Scientist: The target is the archaeal large ribosomal subunit protein eL20: MKAYRLEGRFRMGRDWQAFSKELAATDEPSAREKLLSVIGSQHGVARKYIEIAKAVEVPSAEVRDHAVKYAVEAKR

The starting minibinder is: SEMEEKILREAQKIIEKMSKKELRKYIRELNSAINDDLEIIRRNPGMSKKDRGMLMSQVFLLWDKVLLAEVRLAQ

The two are predicted to dock like this:
Amino acid sequence: MKAYRLEGRFRMGRDWQAFSKELAATDEPSAREKLLSVIGSQHGVARKYIEIAKAVEVPSAEVRDHAVKYAVEAKR
Amino acid sequence: SEMEEKILREAQKIIEKMSKKELRKYIRELNSAINDDLEIIRRNPGMSKKDRGMLMSQVFLLWDKVLLAEVRLAQ
Repeated sequence: MKAYRLEGRFRMGRDWQAFSKELAATDEPSAREKLLSVIGSQHGVARKYIEIAKAVEVPSAEVRDHAVKYAVEAKR
Repeated sequence: SEMEEKILREAQKIIEKMSKKELRKYIRELNSAINDDLEIIRRNPGMSKKDRGMLMSQVFLLWDKVLLAEVRLAQ
């Protein structure tokens, strides 16, 4: 389990809204899919209104989100 | 934020006392609450940017609780 920081914008109304969210995932494609699945509950249509500008792995020491840091530092 | 961190630490204490059955129920309830909040946003396209931002902050906080509960369930 690795930490990823996804940054971008989504439109769930009339305006685009920026987001920055840290996630726990096994790889970058999985992190992207997790974000799209949660925010775009009506997959396909809603996903075209989600733009992920940046998706990067974050070292555990640099993770800001408590839950994500706990998840990636949990023993294997 | 400092307030969100405190909320998550308190939630984690409660999660640590749950059985696996209670964890699965809690996760289902959290996911339902996330979907309800997102549906509110979708059904109200004229919602103010402030109100939408507050609901999205709540969605992200609920999602973090799901993560804590899933990690505990795997232990």

How does it sit?

Colleague: The structures and binding effects here all come from computation, not measurement. The binder's third helix lays Met56, Phe60, Trp63, Leu67, Leu68 and Val71 across a largely nonpolar surface, while its Asp64 forms a salt bridge with target Lys21. The second helix covers target Met12 and Ile39, and the first meets target His66.

Scientist: Binder Arg42 grazes target Gln42, and binder Leu67 rests against target Ala24, Ala67, Val68 and Ala71. Would phenylalanine in place of Arg42, with alanine in place of Leu67, strengthen the grip?

Colleague: No, the predicted grip is far weaker, and no reliable pose emerges. Alanine probably leaves that nonpolar patch underfilled, though either swap could be responsible.

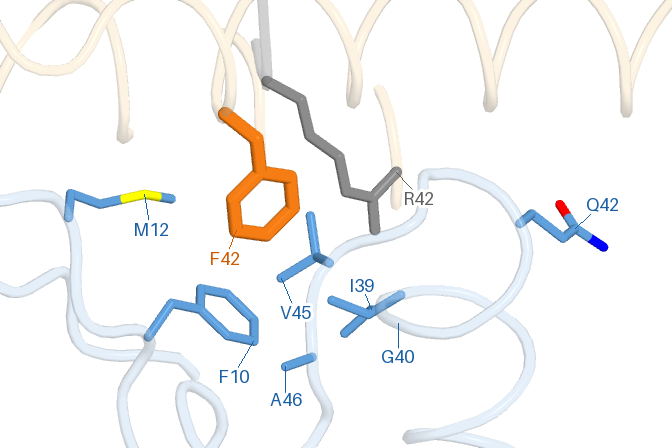
Phenylalanine in place of Arg42, with the old side chain gray, the new one orange, and target residues including Met12, Ile39 and Gln42 blue. Each close-up shows one of several predicted models, with close polar atoms joined by dashes; the text goes by what most predictions agree on, which may be fewer bonds.

Scientist: Binder Trp63 spans target Lys21, Leu23, Lys34, Leu35 and Val38. With asparagine in its place, do we lose affinity?

Colleague: Yes, predicted affinity falls sharply, and the binder's placement becomes uncertain. A short polar amide likely covers those leucines and the valine poorly.

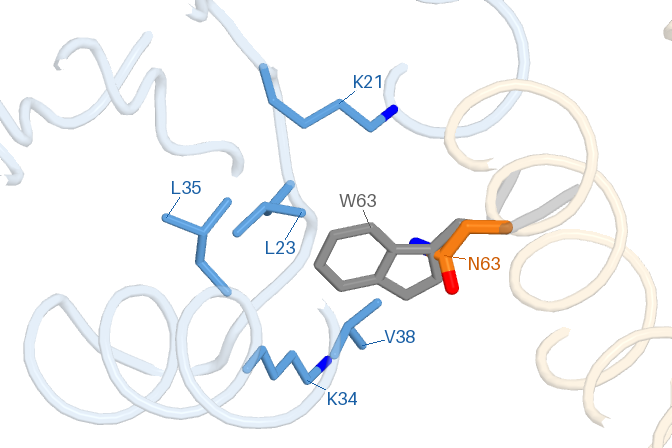
Asparagine in place of Trp63, overlaid on the earlier pose beside target Leu23, Leu35 and Val38.

Scientist: Binder Leu38 touches target Met12 and Ile39, while binder Lys49 skims target Trp16 and Gln17. Is lysine in place of Leu38, with arginine in place of Lys49, better, worse or a tie?

Colleague: Far worse in the predictions, with no dependable pose. A charge against nonpolar side chains is the likelier cause, but the swaps aren't separated.

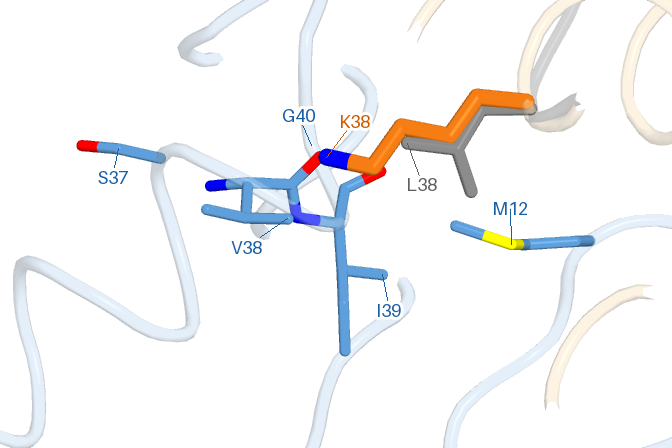
Lysine in place of Leu38, overlaid on the earlier pose near target Met12 and Ile39.

Scientist: Binder Leu68 leans on target Ala67 and Tyr70. Would isoleucine in its place strengthen binding?

Colleague: Yes, modelled binding improves, and this becomes the running best. Isoleucine keeps the same partners, although binder Gln75 loses its hydrogen bond to target Tyr70. Branching nearer the backbone may fit this spot more snugly.

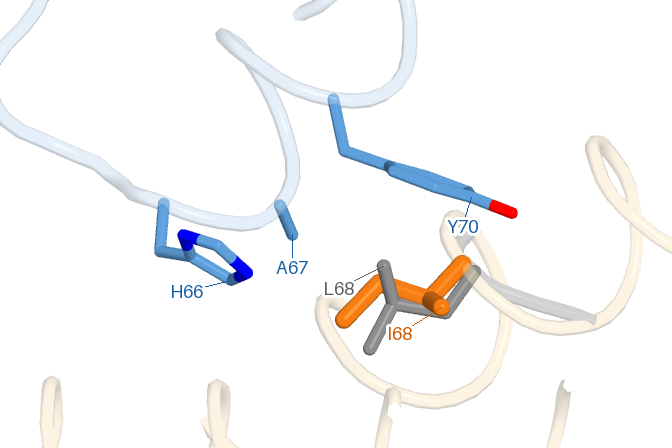
Isoleucine in place of Leu68, beside target His66, Ala67 and Tyr70.

Scientist: Binder Glu39 has no steady target contact, and Trp63 has its broad patch. With methionine in place of each, do we lose affinity?

Colleague: No, we gain predicted affinity, and both swaps carry forward. Binder Met39 has no steady partner here either, and Met63 touches only target Val38, so the contacts don't explain the gain. Neither swap can take the credit alone.

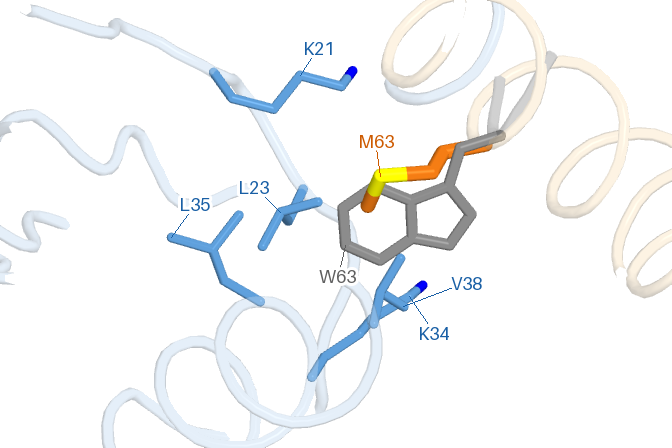
Methionine in place of Trp63, near target Leu23, Leu35 and Val38.

Scientist: Binder Glu5 now only brushes target His66. How does asparagine in place of Glu5 rate?

Colleague: Better, as computed, so it joins the running best. Asn5 lies against target His66 and hydrogen-bonds to the backbone of target Arg64 and His66, probably anchoring the first helix. Elsewhere, binder Asn35 meets target His43, and binder Arg42 bonds to the backbone of target Gln42.

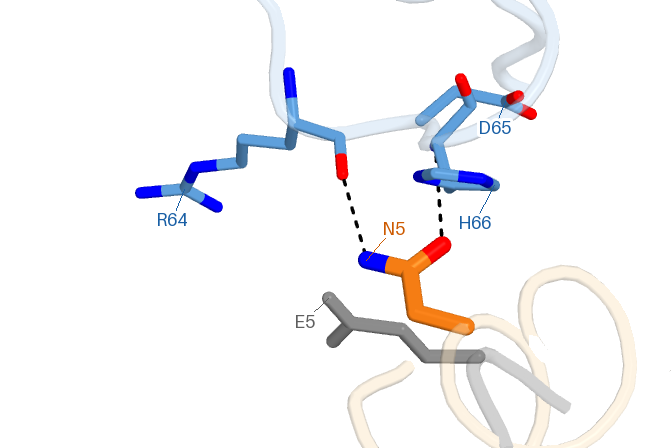
Asparagine in place of Glu5, beside target Arg64, Asp65 and His66.

Scientist: Binder Ile41 sits against target Met12. Would phenylalanine in its place tighten the grip?

Colleague: No, predicted binding stays roughly level, so Ile41 remains. The ring also meets target Met12, while binder Lys49 loses hold of target Gln17. The extra bulk seems to offer no net benefit.

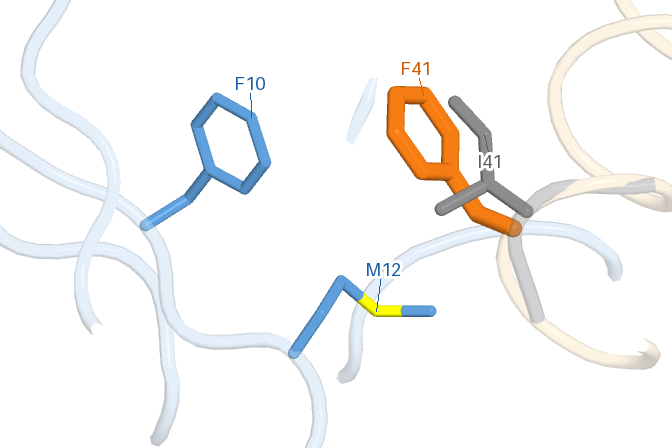
Phenylalanine in place of Ile41, near target Phe10 and Met12.

Scientist: Binder Ile68 contacts target Ala67 and Tyr70. Does phenylalanine in its place cost affinity?

Colleague: Yes, the expected loss is large. The ring adds target His66, and binder Gln75 regains its bond to target Tyr70. But binder Gln12 comes off that tyrosine, and Arg42 loses its bond to target Gln42. The ring may be too bulky to leave the binder seated as before.

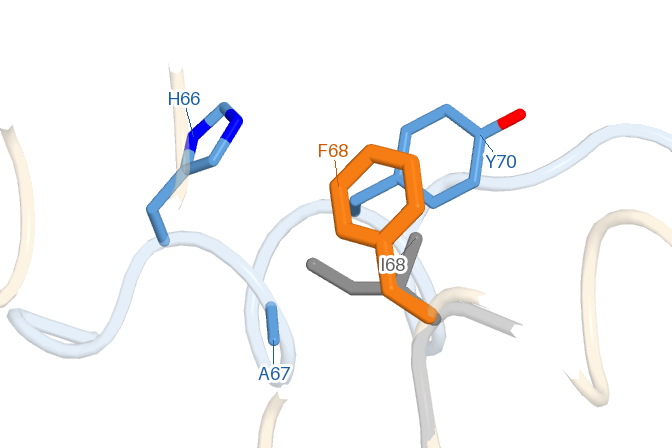
Phenylalanine in place of Ile68, beside target His66, Ala67 and Tyr70.

Scientist: Binder Asp36 makes no lasting target contact. Is isoleucine in its place better, worse or a tie?

Colleague: A predicted tie, and Asp36 stays. Isoleucine doesn't engage the target either, which probably explains the indifference.

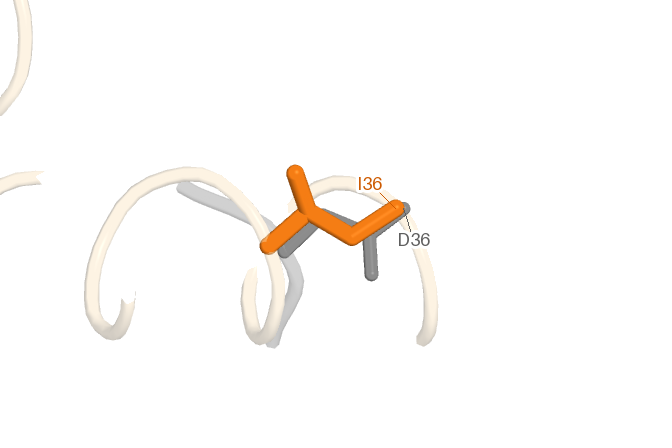
Isoleucine in place of Asp36, with no target residue close enough to draw.

Scientist: Binder Leu8 and Arg9 both rest on target His66. Would phenylalanine in place of Leu8, with glycine in place of Arg9, strengthen binding?

Colleague: No, modelled binding is much weaker. Phe8 reaches target His66, Ala67 and Tyr70, but Gly9 has no steady partner. Binder Asn5 trades its bonds to the target backbone for one to the His66 side chain, and binder Gln12 loses its bond to that histidine. Crowding by the ring or loosening of the helix by glycine could each contribute.

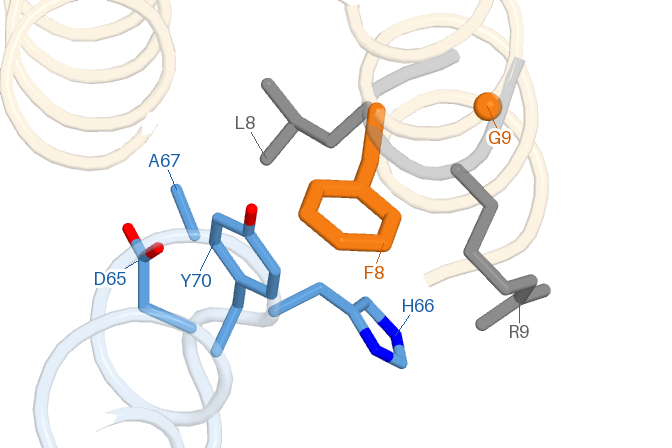
Phenylalanine in place of Leu8 and glycine in place of Arg9, near target His66, Ala67 and Tyr70.

Scientist: Binder Val59 just reaches target Ile39. With isoleucine in place of Val59, do we lose affinity?

Colleague: No, predicted affinity holds about steady, and Val59 stays. Isoleucine makes the same glancing contact, so its extra carbon apparently adds little.

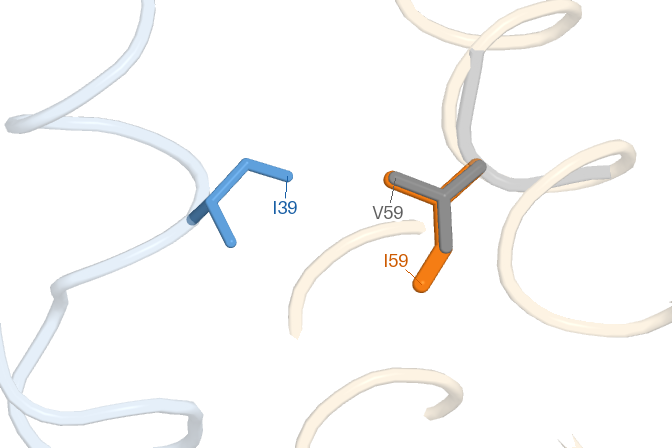
Isoleucine in place of Val59, beside target Ile39.

Scientist: Binder Phe60 nestles among target Phe19, Lys21 and Ile39. How does arginine in its place rate?

Colleague: Far worse by prediction, without a trustworthy pose. It probably sacrifices nonpolar packing while bringing a positive charge near target Lys21.

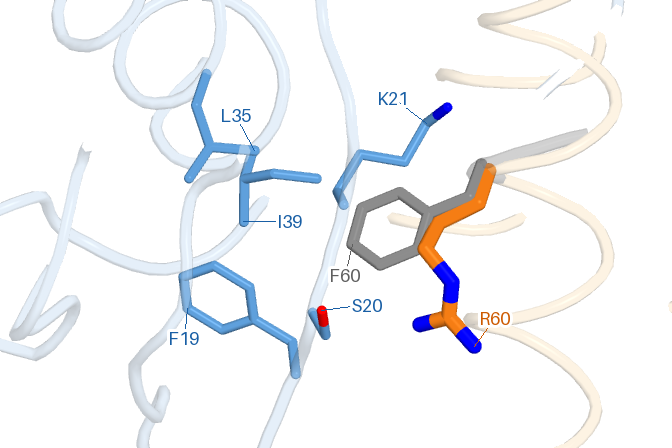
Arginine in place of Phe60, overlaid on the earlier pose beside target Phe19, Lys21 and Ile39.

Scientist: Would aspartate in place of Phe60, at that same patch, strengthen the grip?

Colleague: No, the computed grip weakens greatly. Aspartate hydrogen-bonds to target Gln42 and the pose shifts. Binder Met56 also meets that glutamine, but the second helix loses contacts with target His43 and Met12. The ring seems important for seating the binder.

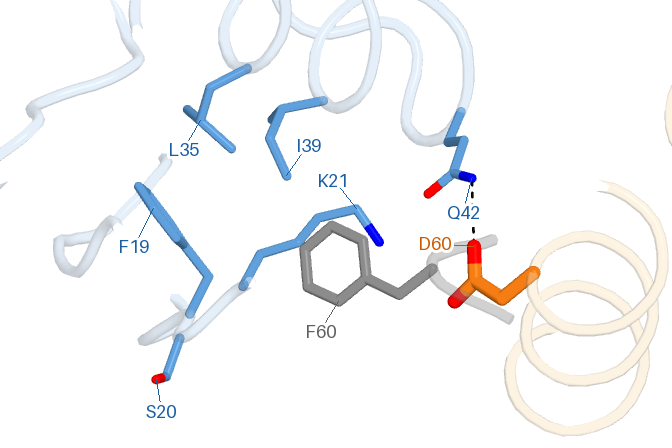
Aspartate in place of Phe60, near target Phe19, Lys21, Ile39 and Gln42.

Scientist: Binder Leu67 still covers target Ala24, Ala67, Val68 and Ala71. Does asparagine in its place cost affinity?

Colleague: Yes, predicted affinity falls. Asparagine hydrogen-bonds to the backbone of target Ala67, which apparently can't repay the lost nonpolar packing.

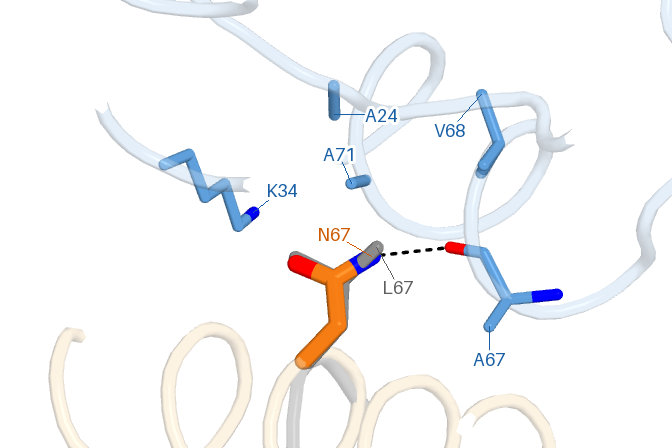
Asparagine in place of Leu67, beside target Ala24, Ala67, Val68 and Ala71.

Scientist: Binder Lys49 lies against target Gln17 and hydrogen-bonds to it through its own backbone. Is leucine in place of Lys49 better, worse or a tie?

Colleague: A tie, as modelled, so Lys49 remains. Leucine touches target Asp15 instead, perhaps exchanging one modest contact for another.

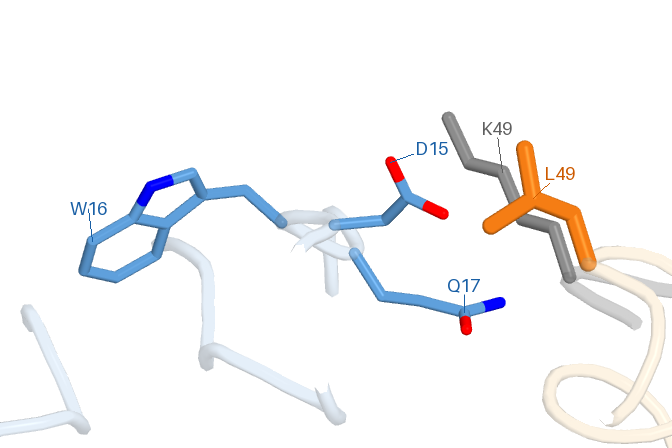
Leucine in place of Lys49, near target Asp15, Trp16 and Gln17.

Scientist: Binder Leu38 now sits on target Ile39 and Gly44. Would histidine in its place strengthen binding?

Colleague: No, predicted binding weakens. Histidine meets target Gln42 instead, binder Asn35 and Met39 come off target His43, and binder Arg42 loses its bond to the target backbone. The more polar ring likely unsettles the second helix against this loop.

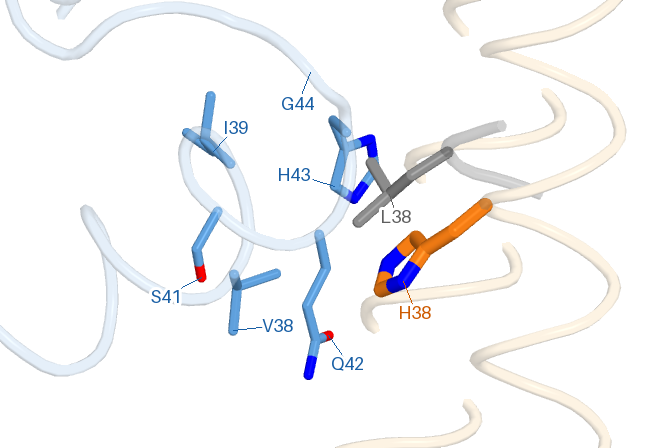
Histidine in place of Leu38, near target Ile39, Gln42, His43 and Gly44.

Scientist: With glutamate in place of Phe60, whose partners are target Phe19, Lys21 and Ile39, do we lose affinity?

Colleague: Yes, expected affinity drops steeply, despite a salt bridge to target Lys21 and a hydrogen bond to target Gln42. The pose shifts and sheds the same contacts as with aspartate. Both signs of charge fare badly here, pointing to lost nonpolar packing as the common cause.

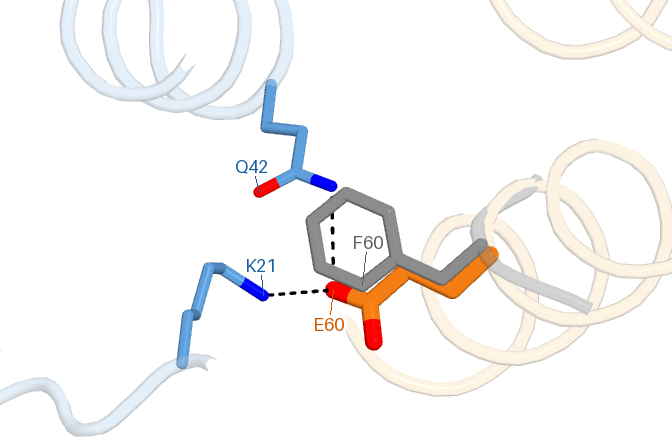
Glutamate in place of Phe60, with the old binder overlaid on the new pose beside target Lys21 and Gln42.

Scientist: Which design comes out best overall?

Colleague: The one combining asparagine in place of Glu5, methionine in place of both Glu39 and Trp63, and isoleucine in place of Leu68. It is predicted to bind far better than the start, with a confidently modelled interface. Its sequence is: SEMENKILREAQKIIEKMSKKELRKYIRELNSAINDDLMIIRRNPGMSKKDRGMLMSQVFLLMDKVLIAEVRLAQ

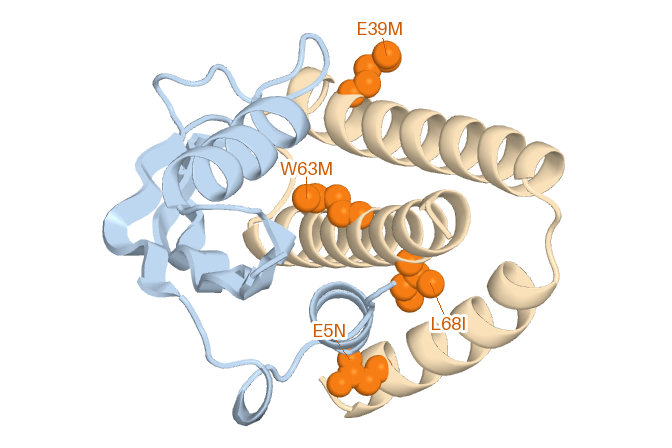
The whole final complex, with the target pale blue, the binder pale orange and side chains that differ from the start as orange spheres.

Scientist: So what does this target want from a binder?

Colleague: The predictions favor a nonpolar face on the third helix: Phe60 against target Phe19, Lys21 and Ile39, Leu67 on the target's alanine-rich patch, and isoleucine over leucine or phenylalanine at binder position 68. Position 63 also appears to need a nonpolar side chain, with methionine favored when paired with binder Met39.

Around that face, they favor binder Leu38 on target Ile39, with binder Asn35, Met39 and Arg42 along the target loop at Gln42 and His43. On the first helix, they favor Asn5 bonding to the target backbone, and keeping the Leu8 and Arg9 pair on target His66. The swaps at binder positions 36, 41, 49 and 59 make little predicted difference on their own.

They disfavor charge at binder position 60, polar replacements at 38, 63 and 67, and a bulky ring at 68. At 60 and 67, a new polar bond doesn't appear to make up for the packing it replaces.